How can a binder grip a surface where greasy side chains lie among charges of both signs? This site on a stress-response A/B barrel domain-containing protein from leotiomyceta mixes leucines and isoleucines with lysines and acidic residues, across helix, loop and strand. A partner, here a nanobody (VHH), has to cover nonpolar surface without stranding polar groups away from water.

Target sequence: MGGKILRVTMFKIPGKENQLKLAENYKKLSTEALKDGKPYILSLQAGPTIEDSRSNGFTFVAKTEFASLEDMKYYDDEDQVHLSLKKTALQMNIQEIVILYAEPLVTL

Starting nanobody: QLQLVESGGGLVQAGGSMRLSCAASGTDVVLLMGWHRQAPGKQRELVAKILFKRTTYDDSVKGRFTISRDNTKNTVYLQMNSLKVEDTAVYYCAASRSPSDDNLYWGQGTQVTVSS

Folding the sequences together gives this model.
């Protein structure tokens, strides 16, 4: 039985306009995403990266947290607000995406 | 339900070309799209996949096959050039709503037969 899931999604998005448009879509997600009529995303932070050569060309990052792996899979496959974000993202000239997720072993 | 409809297969002579198409149904959103193939007596294997602008090819098809997609039509294509008899297989369209290929939806497949 898994616990809380930390998820980090990184995007290579040329152009500031599309990065800000993606941020707007994450803002909508943060207020509208529901599972069984209730909010289920425990936290959401997203925005353009600060320039750093170690970022390997990634220009936008989103961090989301879920209470369970089941909730994260619903986010991936079923959440209609997230699917709408994905539809918009397909038009943003995104070059690459990386997703990492884990059960945190260390929390303050 | 996400449904995938392949088209474009058939019989072609070695050295020839063929283009496969696969459309995802309706208003479904798919991020990862790709093609796999299964030759007689072999396991299904990746041929090519595309995620946003990033493409990945099996070494056996590099330089001969090109994957592309039309995001407005939710359609992926496989342009197959310089076909060889060993390319004979059933070709399956695959897709996922996420960037992961751990939970793929599959089409019913289309036969490609390359004769010498």

All structures and outcomes here are computed, and none has been tested in the laboratory. Numbering runs sequentially along each chain and follows no antibody scheme. Each step makes one edit to the baseline, the best design so far, and is judged against it.

## Step 1: CDR3 position 97

What does R97->P do to the starting design?

Prediction: The modelled interface deteriorates. Binder R97 lies against target D77 and L83, hydrogen-bonds to the backbone of D77, and uses its own backbone to bond with target K86. Proline only grazes K86, probably because its short ring cannot replace arginine's reach or hydrogen bonding.

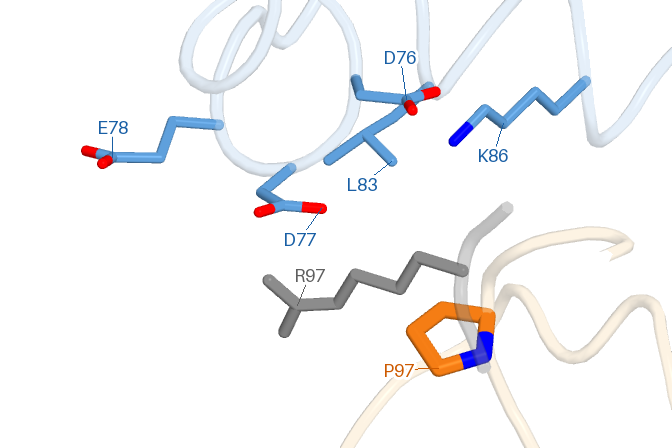
R97->P near target D76, D77, E78, L83 and K86, with the old side chain gray, the new one orange and target residues blue. Each close-up shows one of several predicted models, with close polar atoms joined by dashes; the text follows the consensus of the predictions, so the two can differ.

## Step 2: CDR2 position 52

How does the design respond to F52->G?

Prediction: The calculation strongly disfavors it. The binder's F52 ring rests on target A89, L90, I94 and I97, a nonpolar patch spanning helix, loop and strand. With glycine, the nanobody cannot be placed reliably, suggesting that the ring is an anchor.

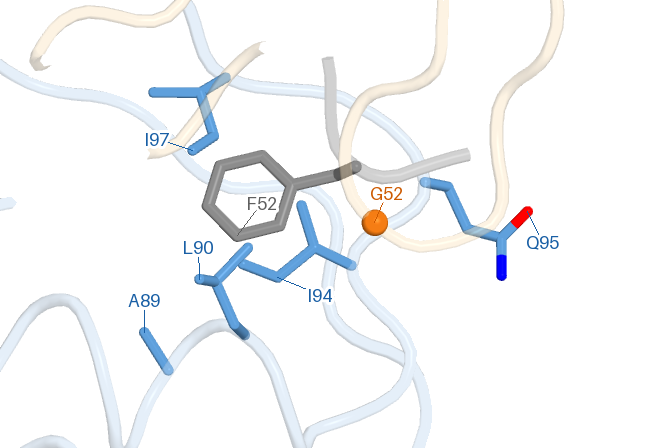
F52->G with target A89, L90, I94 and I97.

## Step 3: CDR1 position 29

What follows from V29->E?

Prediction: The modelled interface deteriorates sharply. Binder V29 sits against target K86 and K87. Glutamate touches target K87 and L90 instead, and binder R69 also meets L90. No salt bridge appears, so this spot may suit a nonpolar group lying along the lysines' hydrocarbon stems.

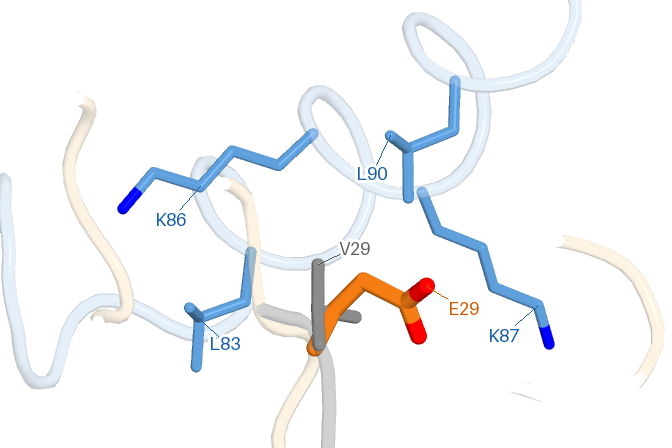
V29->E beside target L83, K86, K87 and L90.

## Step 4: CDR2 position 51

How does L51->S fare?

Prediction: It is heavily disfavored. Binder L51 makes a nonpolar contact with target I97, whereas the serine variant has no dependable modelled placement. Serine may be too short to engage this strand.

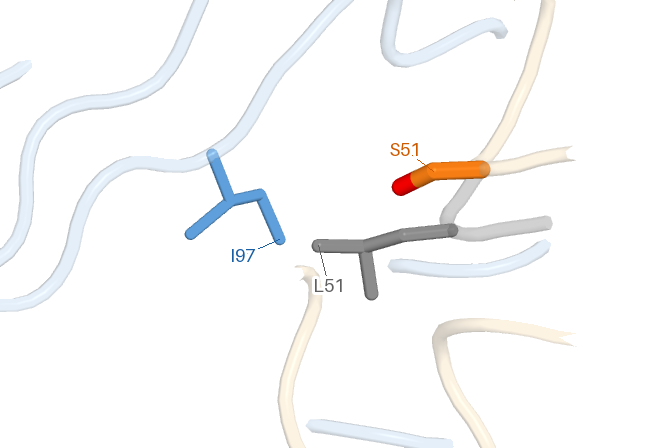
L51->S next to target I97.

## Step 5: CDR3 position 97

What happens when R97->E reverses a charge?

Prediction: The calculation disfavors it by a wide margin. Arginine touches target D77, L83 and K86, but glutamate leaves the arrangement of the complex uncertain. Repulsion from target D76 and D77 is a plausible cause.

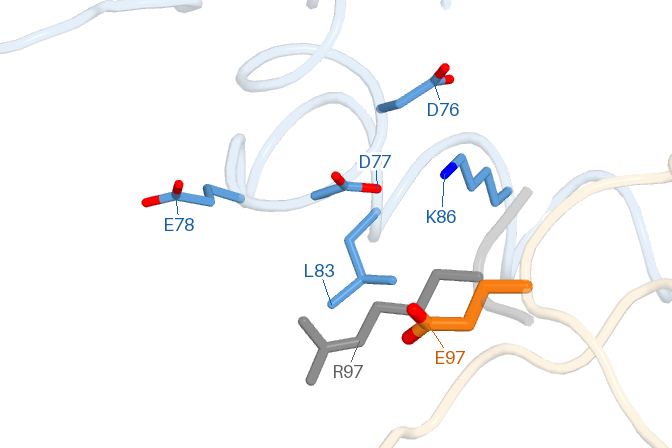
R97->E with target D76, D77, E78, L83 and K86.

## Step 6: CDR1 position 31

What is the effect of L31->Q?

Prediction: The edit is strongly disfavored. Binder L31 nestles against target K86 and L90, and no trustworthy complex emerges with glutamine. An amide is probably a poor partner for the leucine and lysine stem on this helix.

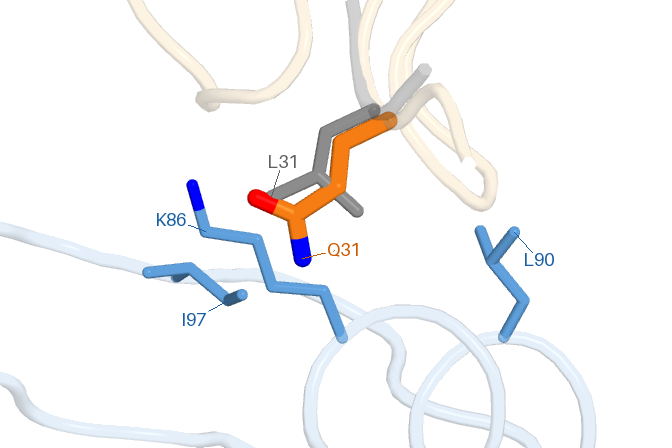
L31->Q near target K86, L90 and I97.

## Step 7: CDR2 position 54

Where does R54->Y leave the design?

Prediction: The modelled interface deteriorates greatly. Binder R54 forms a salt bridge with target E96, while tyrosine merely brushes target Q95 and E96. The lost charge pair is the likely cost, since the neutral ring gains little contact in exchange.

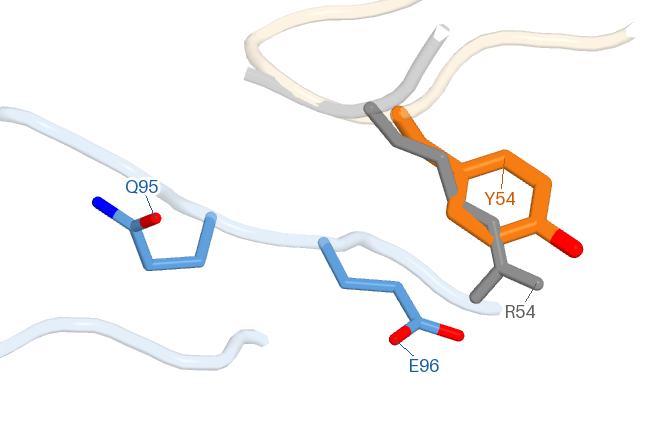
R54->Y beside target Q95 and E96.

## Step 8: CDR2 position 51

What comes of L51->N?

Prediction: The result is essentially level, and the baseline keeps leucine. Asparagine trades leucine's packing against target I97 for a hydrogen bond to that residue's backbone and contact with target E96.

The binder's other contacts shift too: V29 gains target L90, L31 moves from target K86 and L90 to I97, and F52 exchanges target A89 for Q95. The new hydrogen bond may provide compensation that the shorter serine cannot.

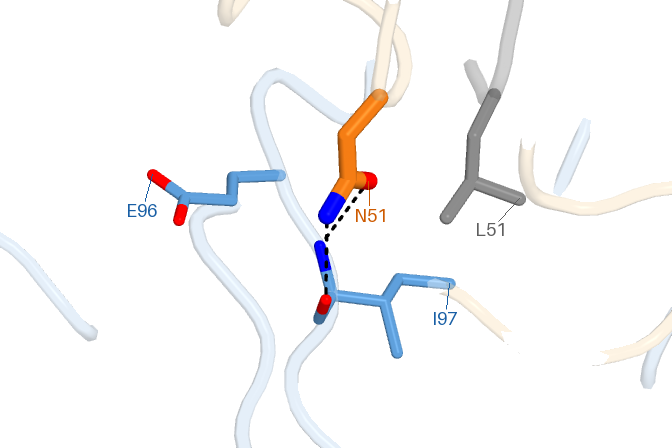
L51->N with target E96 and I97.

## Step 9: CDR3 position 98

How does the calculation judge S98->I?

Prediction: It is favored, and I98 enters the baseline. Serine hardly reaches target D76 and K86, whereas isoleucine settles against target D76 and D77. Binder R97 also gains a salt bridge with D77. The branched side chain may help both by adding contact and by positioning its charged neighbor.

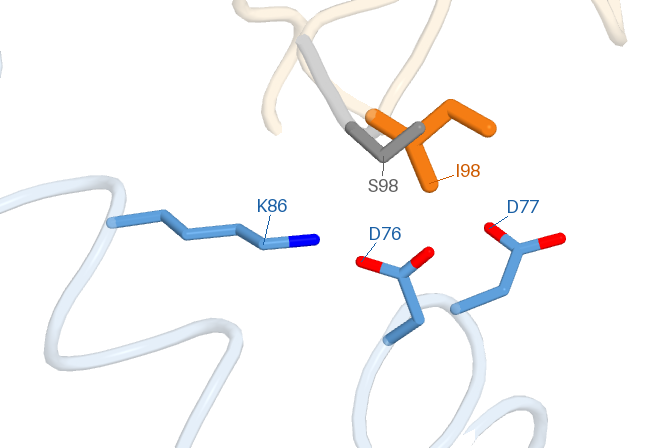
S98->I near target D76, D77 and K86.

## Step 10: CDR2 position 52

What does F52->V change?

Prediction: The modelled interface deteriorates severely. Valine keeps the ring's contacts with target I94 and I97 but misses A89 and L90. Binder L51 and K53 lose their packing against target I97 and Q95, respectively, and binder N71 loses its hydrogen bond to the target L90 backbone. Nonpolar character alone appears insufficient without the size to span the patch.

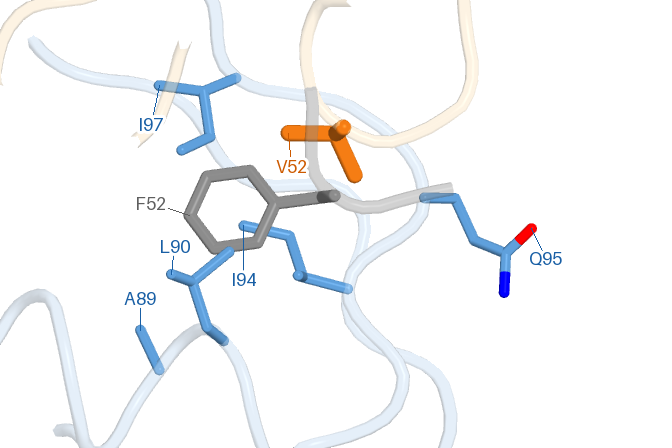
F52->V among target A89, L90, I94 and I97.

## Step 11: CDR1 position 31

How does L31->W turn out?

Prediction: The calculation weighs heavily against it. Leucine fits against target K86 and L90, but tryptophan yields no reliable arrangement. Taken with glutamine, this suggests a space for a nonpolar side chain of moderate size.

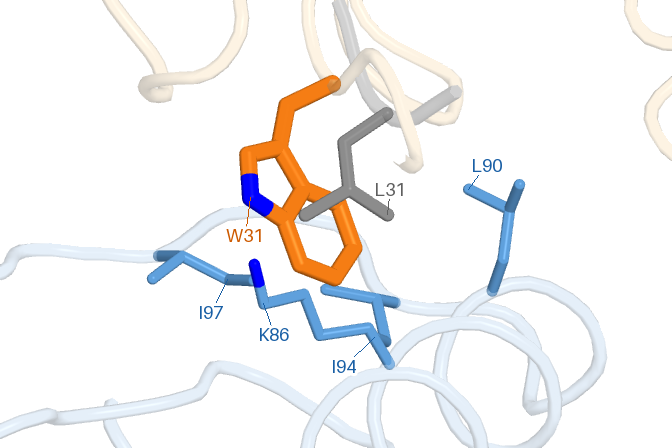
L31->W with target K86, L90, I94 and I97.

## Step 12: CDR2 position 52

What results from F52->I?

Prediction: It is strongly disfavored. Isoleucine touches target I94 and Q95, giving up the ring's contacts with A89, L90 and I97. Binder L51 again leaves target I97, and the bond from binder N71 to target L90 disappears. A branched chain seemingly cannot cover what the broad, flat ring does.

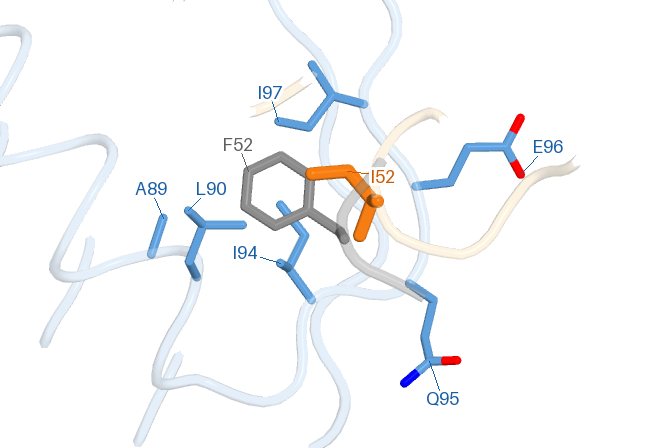
F52->I near target A89, L90, I94, Q95 and I97.

## Step 13: CDR2 position 53

How does K53->T compare with the baseline?

Prediction: The two are about even, so lysine stays. In this baseline, binder K53 lies against target N93 and Q95 and shares a backbone-to-backbone hydrogen bond with target I94. Threonine drops the packing but keeps that bond and adds another to the I94 backbone. The main chain may matter more here than the side chain.

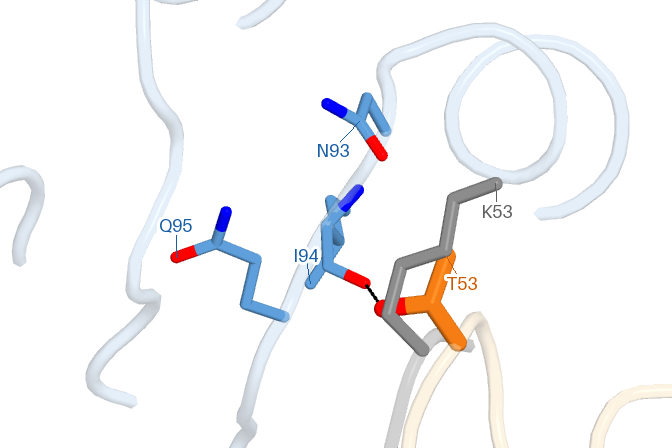
K53->T beside target N93, I94 and Q95.

## Step 14: CDR3 position 99

What happens with P99->A?

Prediction: The modelled interface improves, and A99 is carried forward. Proline rests on target I99, while alanine only skims target I97 and I99, and binder L51 loses its contact with I97. These thinner contacts do not explain the gain, although removing proline's backbone constraint might let the loop relax.

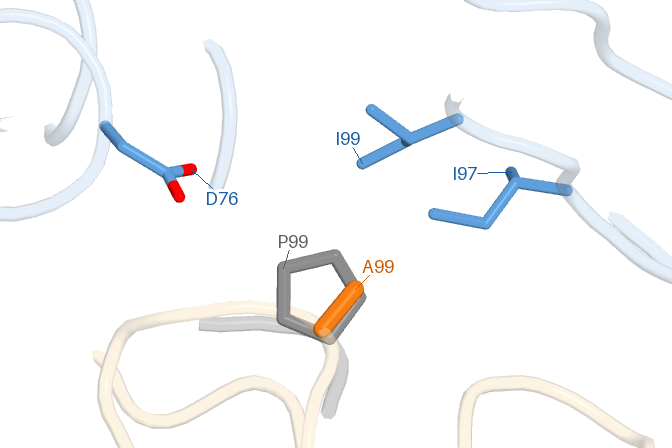
P99->A with target D76, I97 and I99.

## Step 15: CDR1 position 30

What does the calculation make of V30->A?

Prediction: It favors the edit, which joins the baseline. Both valine and alanine have only marginal contact with target L90, so the effect is probably indirect. Binder T27 gains a hydrogen bond through its backbone to target K87, binder L51 regains target I97, and binder K53 pairs backbones with target Q95. Binder V29, meanwhile, gives up a contact with target L83.

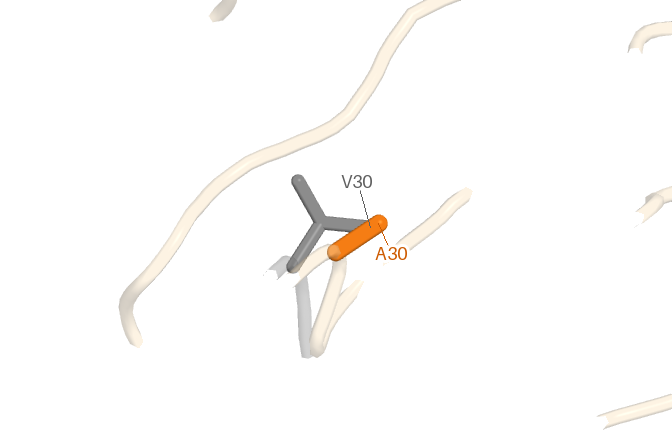
V30->A, with no target residue near enough to be drawn.

## Step 16: CDR2 position 51

How does the interface take L51->Y?

Prediction: It deteriorates markedly in the model. Tyrosine touches target I97 just as leucine does, but binder V29 loses target K86, binder R97 loses target L83, and the backbone bond between binder K53 and target Q95 breaks. The larger ring may shift the whole nanobody, loosening all three loops.

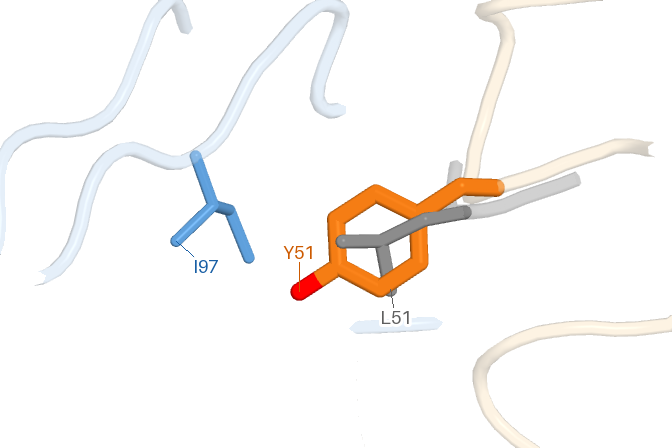
L51->Y beside target I97.

## Step 17: CDR3 position 97

What does R97->E do on the present baseline?

Prediction: It is again strongly disfavored. Arginine now forms a salt bridge with target D77 alongside its contacts with L83 and K86, and the glutamate variant cannot be positioned with confidence. This supports the inference that an acid is unwelcome facing D77.

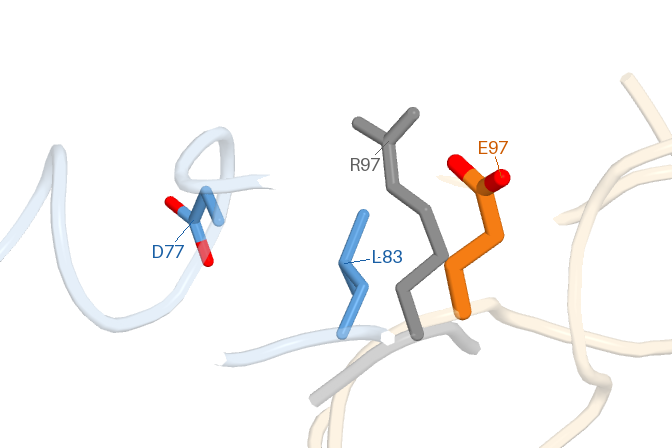
R97->E near target D77 and L83.

## Step 18: CDR2 position 53

What is the outcome of K53->Q?

Prediction: Little changes, and the baseline retains lysine. Glutamine preserves lysine's packing and backbone pairing with target Q95, adding a hydrogen bond to target N93 and contact with I94. The additions bring no clear gain, perhaps because the new bond only replaces one made with water.

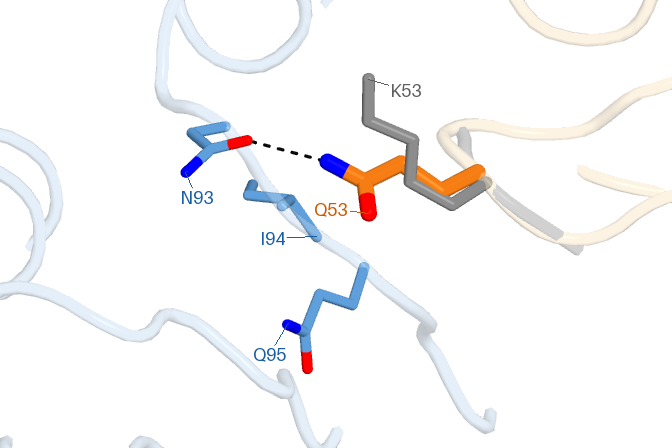
K53->Q with target N93, I94 and Q95.

## Step 19: CDR1 position 29

How does V29->A affect the design?

Prediction: The calculation disfavors it. Alanine touches target K86 and K87 as valine does, so the contact partners alone do not explain the result. A lone methyl group probably covers less of the lysine stems.

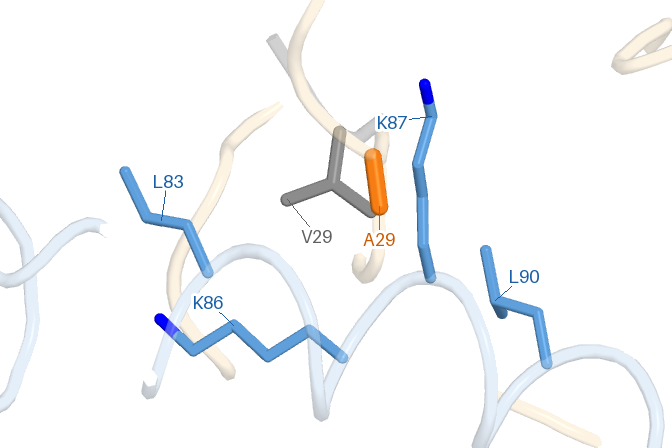
V29->A near target L83, K86, K87 and L90.

## The resulting design

The best design carries S98->I, P99->A and V30->A. The calculation favors it strongly over the start and models its interface with confidence.

Final nanobody: QLQLVESGGGLVQAGGSMRLSCAASGTDVALLMGWHRQAPGKQRELVAKILFKRTTYDDSVKGRFTISRDNTKNTVYLQMNSLKVEDTAVYYCAASRIASDDNLYWGQGTQVTVSS

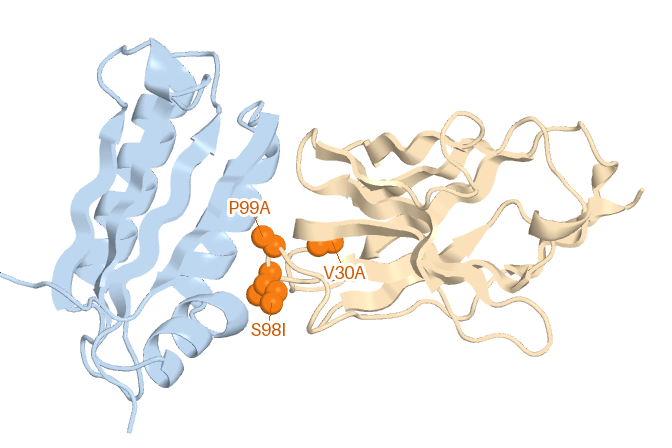
The whole final complex, with the target pale blue, the binder pale orange and side chains that differ from the start as orange spheres.

## What does this target want from a binder?

The predictions favor a nonpolar center, with binder F52 spanning target A89, L90, I94 and I97, and the medium-sized binder residues V29 and L31 lying along the helix at target K86, K87 and L90. Binder position 51 accepts either leucine against target I97 or asparagine bonded to its backbone.

Around that center they favor positive charges facing acids: binder R54 with target E96, and binder R97 with target D77. Isoleucine is preferred to serine at binder position 98, and alanines at 30 and 99 seem to help indirectly. Binder position 53 bonds through its backbone and tolerates lysine, threonine or glutamine. Binder T27, N71 and N103 add hydrogen bonds to target K87, L90 and D77, respectively, though no edit tests them.

The predictions argue against replacing the binder's ring at 52 with something smaller, giving up either arginine, or putting glutamate or alanine at 29. They likewise disfavor glutamine or tryptophan at 31 and serine or tyrosine at 51, where size and polarity both appear to matter.